# Fitting a minibinder to a Bacillota acyltransferase

The starting design is a 72-residue helical minibinder that lays its first two helices against an acyltransferase from Bacillota.

Target: MMNRKLEYVFRIVINFFRFFVLKLIYGHHVKHSWKMLVSPKADIYITNKGCIELGSMLNLEKYTQIRATGGNISIGSNVYVNRNCNIVSHKLIVIEDNVTIGPNVCIYDHDHNYKNNKLDNHYISKEVIIGHDTWIGSNCVITKGVKIGANCVIAAGTVVTKDVPSNMIIRSKCEYIMKKIEG

Starting binder: SLLATLRAAFAELPGDPVFLIDTIQQFSDRGFAEDIELAREMREALKGFPEYTDQAKRREAQQLIDDLAANN

Predicted starting complex, target first:
Amino acid sequence: MMNRKLEYVFRIVINFFRFFVLKLIYGHHVKHSWKMLVSPKADIYITNKGCIELGSMLNLEKYTQIRATGGNISIGSNVYVNRNCNIVSHKLIVIEDNVTIGPNVCIYDHDHNYKNNKLDNHYISKEVIIGHDTWIGSNCVITKGVKIGANCVIAAGTVVTKDVPSNMIIRSKCEYIMKKIEG
Amino acid sequence: SLLATLRAAFAELPGDPVFLIDTIQQFSDRGFAEDIELAREMREALKGFPEYTDQAKRREAQQLIDDLAANN
Repeated sequence: MMNRKLEYVFRIVINFFRFFVLKLIYGHHVKHSWKMLVSPKADIYITNKGCIELGSMLNLEKYTQIRATGGNISIGSNVYVNRNCNIVSHKLIVIEDNVTIGPNVCIYDHDHNYKNNKLDNHYISKEVIIGHDTWIGSNCVITKGVKIGANCVIAAGTVVTKDVPSNMIIRSKCEYIMKKIEG
Repeated sequence: SLLATLRAAFAELPGDPVFLIDTIQQFSDRGFAEDIELAREMREALKGFPEYTDQAKRREAQQLIDDLAANN
């Protein structure tokens, strides 16, 4: 098993070539630092004039997807995103410096619209901002329009639907509603 | 800082075994060796929740801390 120092050097070298190729494909729609720790198995995808800006020492672990599908994604320096995360932007997602994100986290700045009591094919989009030095636990969902301040802890399994002021610790409570199916 | 944030969170949530286990796991995943003592404190706090910590969970938490220390 590779030492962490050696793995980081290896990733920086591989990412130099990966982002050279990404720059050829996406042009000015991608901005990045020279020192990147993106796993070879992490996915970066841009469509519909989306843009991605990535800071130095960004660590994206395997099977995490960063997808700017019409929106912009800005990720600061020294951000760690664990495995199996989905970060998908139709408008704007900002993740500031020194944020740590646990595995299986979803961050979306959009949702389906309902019109006349049925699903509309259009999206409602509102920017998402995650402040610096914030810790997001495993299996969280950050929904459209949420602004999380700096120095926060979002406990594992939290669906965040409201703004979180700086210096806050939040967690979910769950209540089951159980009804017998008639039939 | 992130470490200061995590220590503040532990001071407020020492009674949440899900938070404790998740945080220890993420320390190990990230290789966050700068504050191994926080991980050890969290493991000791897990002892206060015998309904949520069986022998397998305690062994798993200790293994994660040992792996983190070995890679330091």

Binder residues L2, L6, T23, Q26 and F27 surround the target's W135, with polar contacts on either side. All structures and binding outcomes here are computed, not measured. Each mutant is compared with the parent, the best design so far.

## Helix 1 and its neighbors

Q: Binder T5 hydrogen-bonds to target N151 and the D133 backbone, while A9 rests on target V153 and I169. What do T5S and A9L do to binding?

A: Predicted binding weakens, and no reliable pose emerges. Leucine may crowd alanine's spot, though serine's missing methyl could also matter.

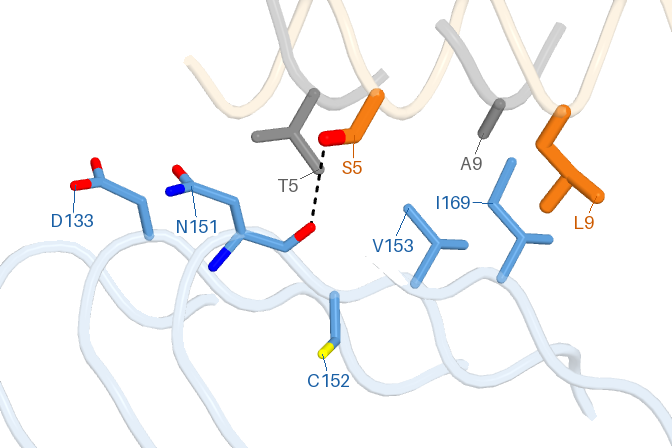
T5S and A9L near target D133, N151, V153 and I169, with old side chains gray, new ones orange and target residues blue. The close-ups each come from a single predicted structure, whose polar contacts are dashed; some don't hold up in repeat predictions, and the text doesn't count them.

Q: Binder D16 pairs with target R171, and F27 leans on target W135. What is the impact of T5H, D16Y and F27Y?

A: Modelled binding strength falls sharply, leaving the placement uncertain. Losing the salt bridge and forcing a ring into position 5 are both plausible causes.

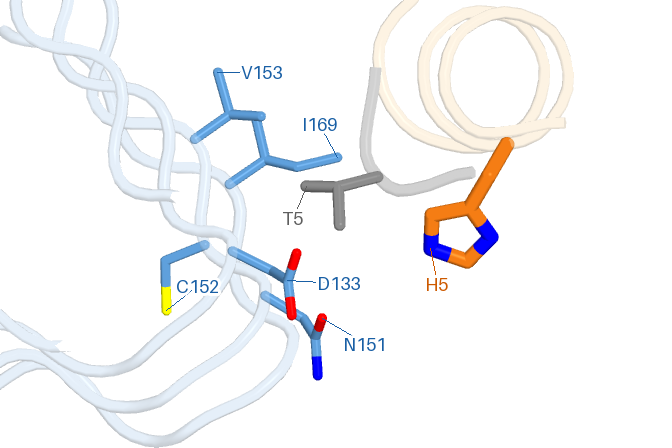
T5H, overlaid on the parent's pose, near target D133 and N151.

## The polar contacts of helix 2

Q: Binder D29 bonds to target R4, Y80 and N82 and forms a salt bridge with R83. Do T5Q and D29Y help or harm?

A: They harm predicted binding. With no dependable pose, I can only infer that R83 misses its acidic partner, or that glutamine is too long for position 5.

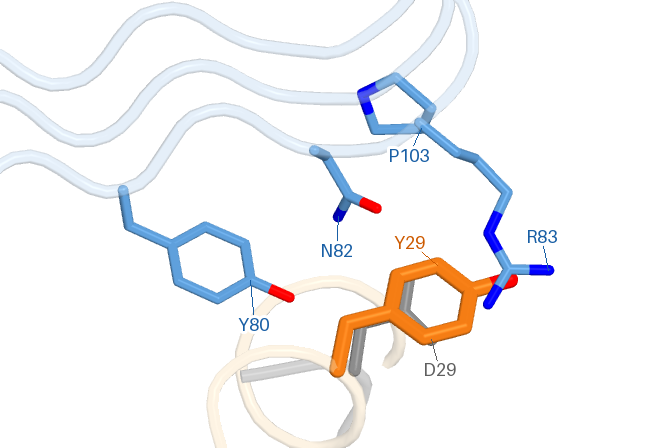
D29Y near target Y80, N82 and R83.

Q: Binder D22 hydrogen-bonds to target S138, and the S28 backbone to target R4. What follows from D22A and S28Q?

A: Computed binding weakens, and the pose is unresolved. Alanine's side chain cannot hydrogen-bond, a likely cost, although S28Q may contribute.

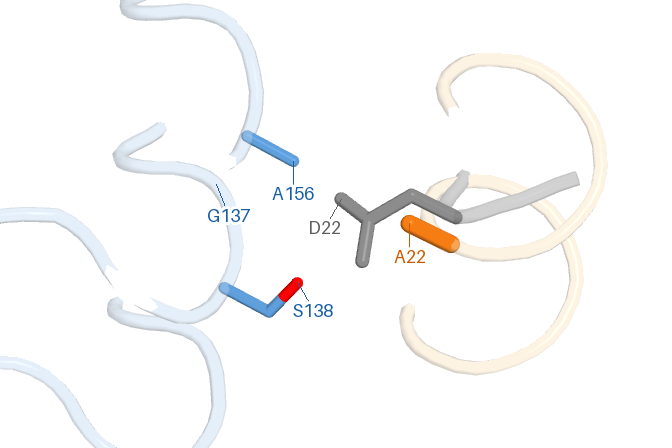
D22A near target S138 and A156.

Q: Binder R30 lies against target Y80 and hydrogen-bonds to T100 and, through its backbone, R4. How does R30I affect binding strength?

A: The prediction is essentially unchanged. I30 packs against target Y80 and T100, perhaps offsetting the loss of both hydrogen bonds and of Q26's bond to target G102.

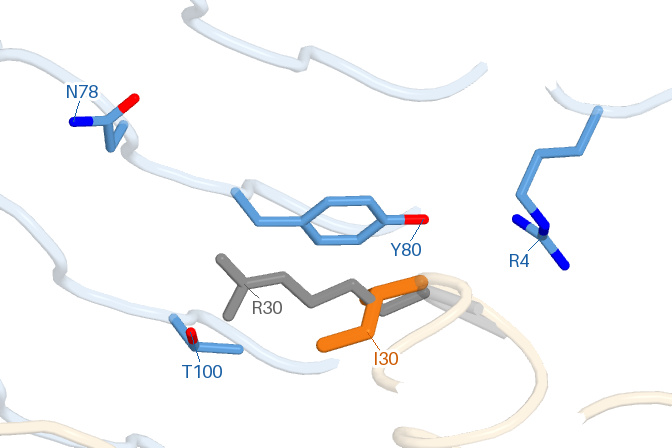
R30I near target R4, Y80 and T100.

## Around the target's W135

Q: Binder L2 and L6 touch target W135, L2's backbone bonds to target D133, and L13 touches target I169 and R171. Do L2Q, L6F and L13D help or harm?

A: Neither, really, in the model. Q2 bonds to target N98, T100 and T134, and F6 reaches target V153. D13 takes over D16's salt bridge, while A9 and E12 lose some packing, so gains and losses may cancel.

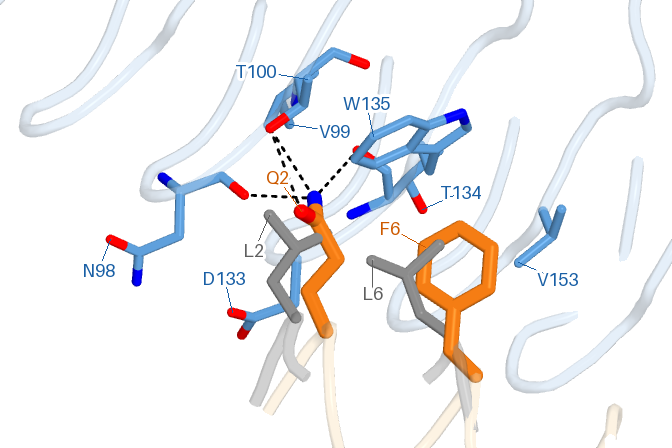
L2Q and L6F near target T100, T134, W135 and V153.

Q: What happens when those leucines at 2 and 13 instead undergo L2M and L13M?

A: Predicted binding strengthens, making this the parent. M2 packs against target D133 and W135, M13 keeps only target R171, and T5 and L6 now reach target V153. Flexible methionines may let helix 1 settle differently.

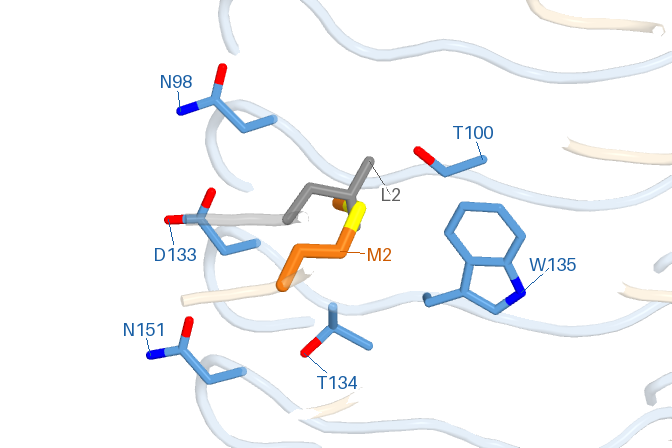
L2M near target D133 and W135.

Q: Binder T5 now contacts target N151, C152 and V153, F27 touches target W135, and S28 bonds to target R4. What is the impact of T5N, F27L and S28A?

A: Computed binding strength rises, and all three carry forward. N5 hydrogen-bonds to target N151 and the D133 backbone. L27 stays on W135, joined by binder R30, while A28 only grazes R4. Asparagine's short amide seems suited to its polar site, but no change is tested alone.

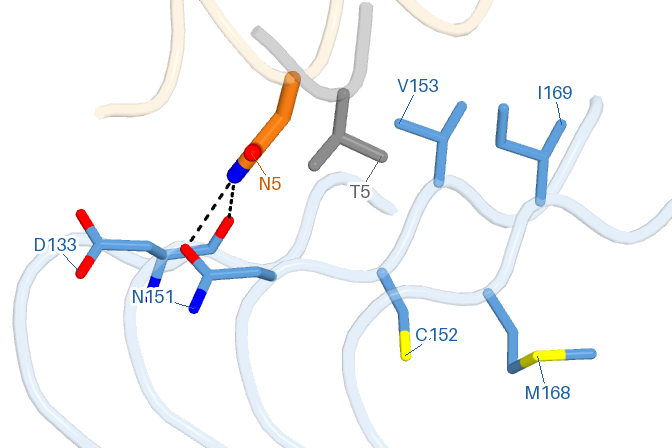
T5N near target D133, N151 and V153.

## Helix 4 and the rim

Q: Binder A61, in helix 4, has no lasting contact with the target. Does A61L help or harm?

A: It helps predicted binding and joins the parent. L61 also stays clear of the target, though binder G31 gains a backbone bond to target R4. Better packing within the binder is possible, but the contacts do not establish it.

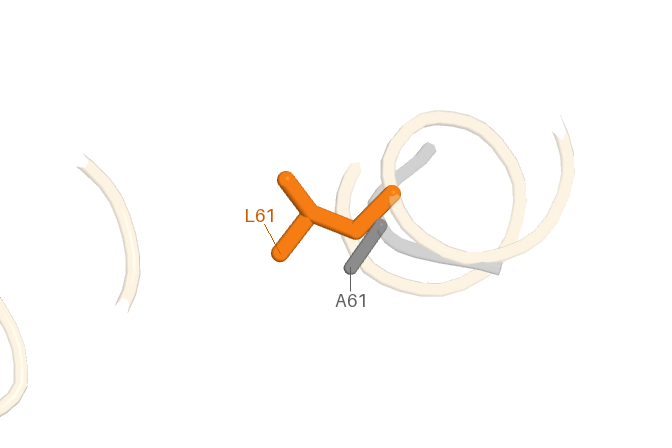
A61L, with no target residue close enough to draw.

Q: Binder T23 and L27 sit on target W135, and N71 brushes target M1 and R4. What do T23V, L27Q and N71Q do?

A: Modelled binding becomes much weaker. V23 keeps its contact and Q71 bonds to R4, but Q27 scarcely meets W135, and binder N5 loses its hydrogen bonds. A polar amide probably covers the tryptophan less well than leucine.

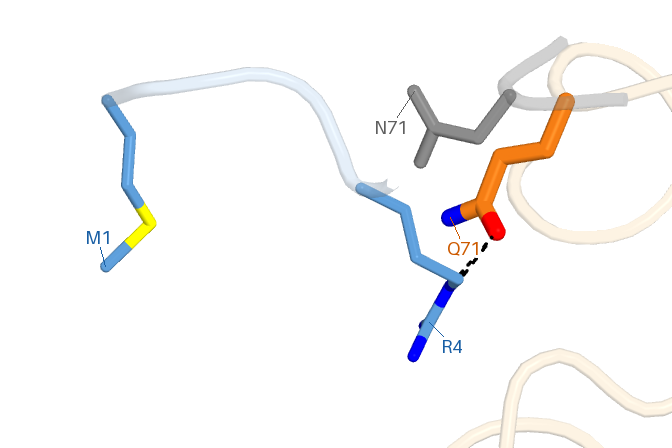
N71Q near target M1 and R4.

## Across both binding helices

Q: Binder L6 touches target W135, D29 holds target Y80, N82 and R83, and R30 meets target Y80, T100 and W135. What is the impact of L6E, D29G and R30I?

A: Predicted strength drops steeply, without a credible pose. R30I was tolerated earlier, so suspicion falls on the new charge beside W135 and the missing aspartate.

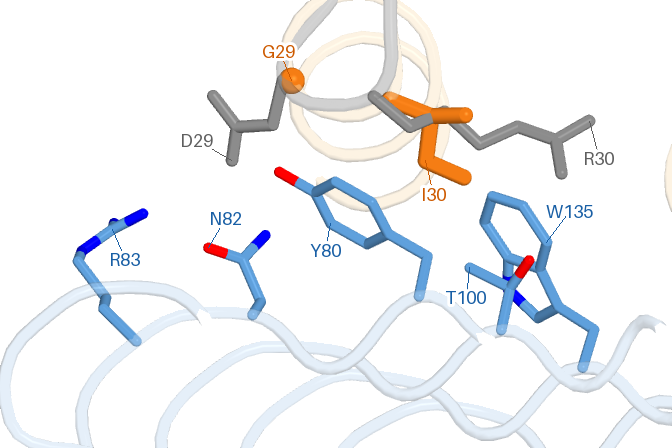
D29G and R30I, overlaid on the parent's pose, near target Y80, N82, R83 and T100.

Q: Binder L6 rests on target W135, D22 on S138 and A156, and G31's backbone bonds to R4. Do L6E, D22N and G31A help or harm?

A: They greatly harm computed binding, and the pose is uncertain. Burying glutamate could be costly, as could weakening the S138 bond or restricting the glycine loop.

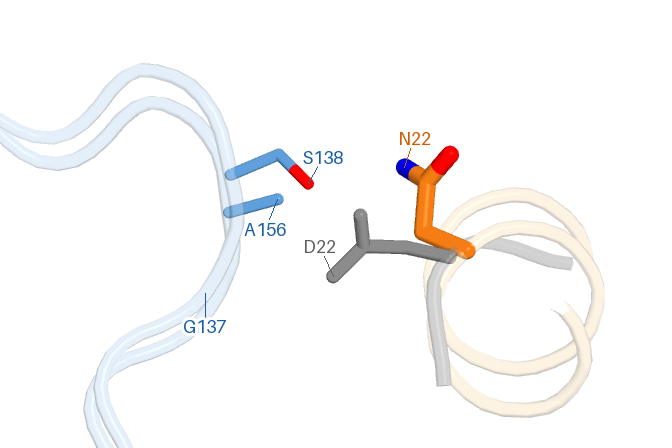
D22N, overlaid on the parent's pose, near target S138 and A156.

Q: With binder A9 still on target V153 and I169, what follows from L6K, A9G and D22N?

A: Predicted binding is far weaker, with no settled placement. Lysine also brings charge to W135, and glycine removes packing and may loosen the helix. D22N remains a suspect too.

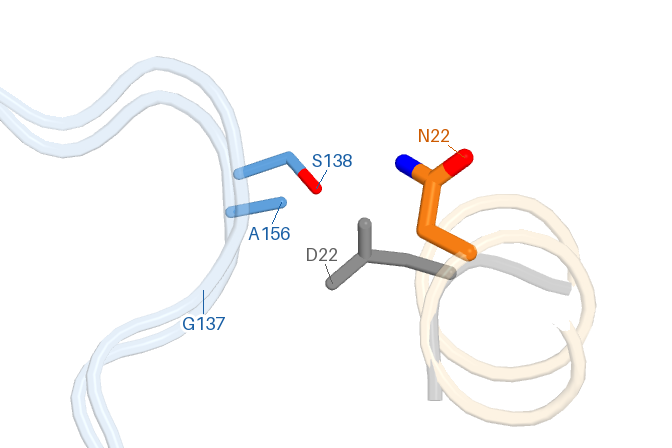
D22N in this mutant, overlaid on the parent's pose, beside target G137, S138 and A156.

Q: Binder A9, D16 and R30 contact the target around V153, R171 and Y80, respectively. How do A9F, D16N and R30W affect binding strength?

A: It falls heavily in the model, which finds no convincing pose. Either large ring might crowd the interface, and asparagine cannot form the salt bridge.

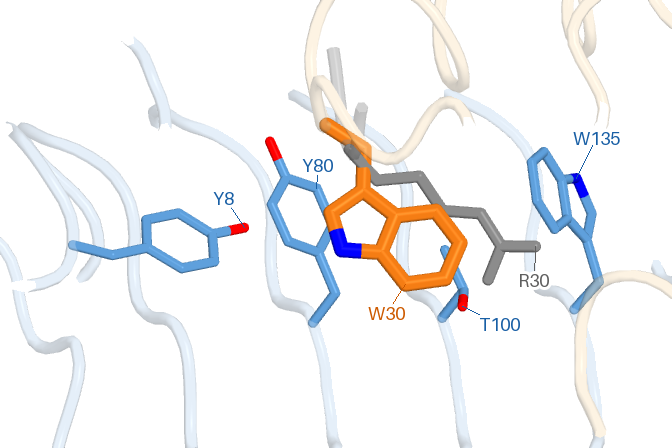
R30W near target Y8, Y80, T100 and W135.

Q: Binder A8 skims target I169, next to A9's patch, while R30 lies on target Y80. Do A8L, A9Q and R30W help or harm?

A: They do substantial predicted harm, again without a trustworthy pose. Every replacement of A9 has accompanied a loss, suggesting a snug fit for alanine, though other changes always came along.

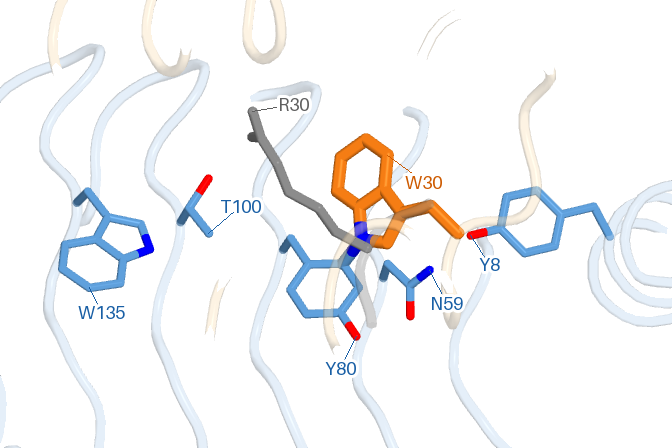
R30W in this mutant, beside target Y8, N59, Y80 and W135.

## The binder's loops and body

Q: Binder F32 lightly touches target Y8, while F49 and R58 make no steady target contact. What do F32W, F49I and R58L do?

A: Predicted binding strengthens, and all three are kept. W32 still just brushes Y8, I49 and L58 stay off the target, and binder R30 leaves target W135. The contacts do not explain the gain.

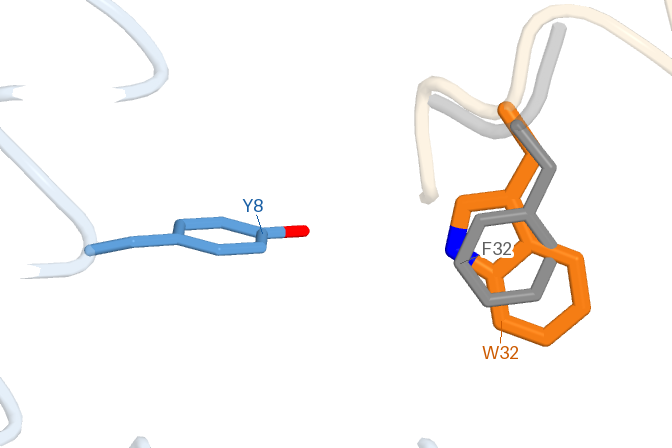
F32W near target Y8.

## What this target wants

That mutant is the best overall, with a confidently modelled interface and far stronger predicted binding than the start. It carries L2M, T5N, L13M, F27L, S28A, F32W, F49I, R58L and A61L.

Final binder: SMLANLRAAFAEMPGDPVFLIDTIQQLADRGWAEDIELAREMREALKGIPEYTDQAKLRELQQLIDDLAANN

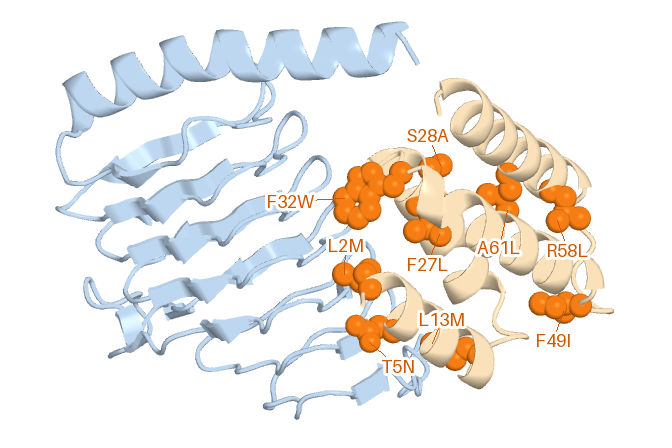
The final complex, with the target pale blue, the binder pale orange and side chains that differ from the start as orange spheres.

The predictions favor covering target W135 with hydrophobic binder residues M2, L6 and L27, flanked by T23 and Q26. They favor a small alanine at 9 against target V153 and I169, and a short polar side chain at 5 for target D133 and N151.

Around these, the best design keeps binder aspartates at 16, 22 and 29 for target R171, S138 and R83, with M13 also on R171. Binder position 30 accepts arginine or isoleucine against target Y80, and leucine at 61 helps from outside the interface.

The predictions argue against charge at 6, glutamine at 27, replacing A9, tryptophan at 30 and removing those acids without a substitute. Each warning rests on combined changes, so the individual blame is uncertain.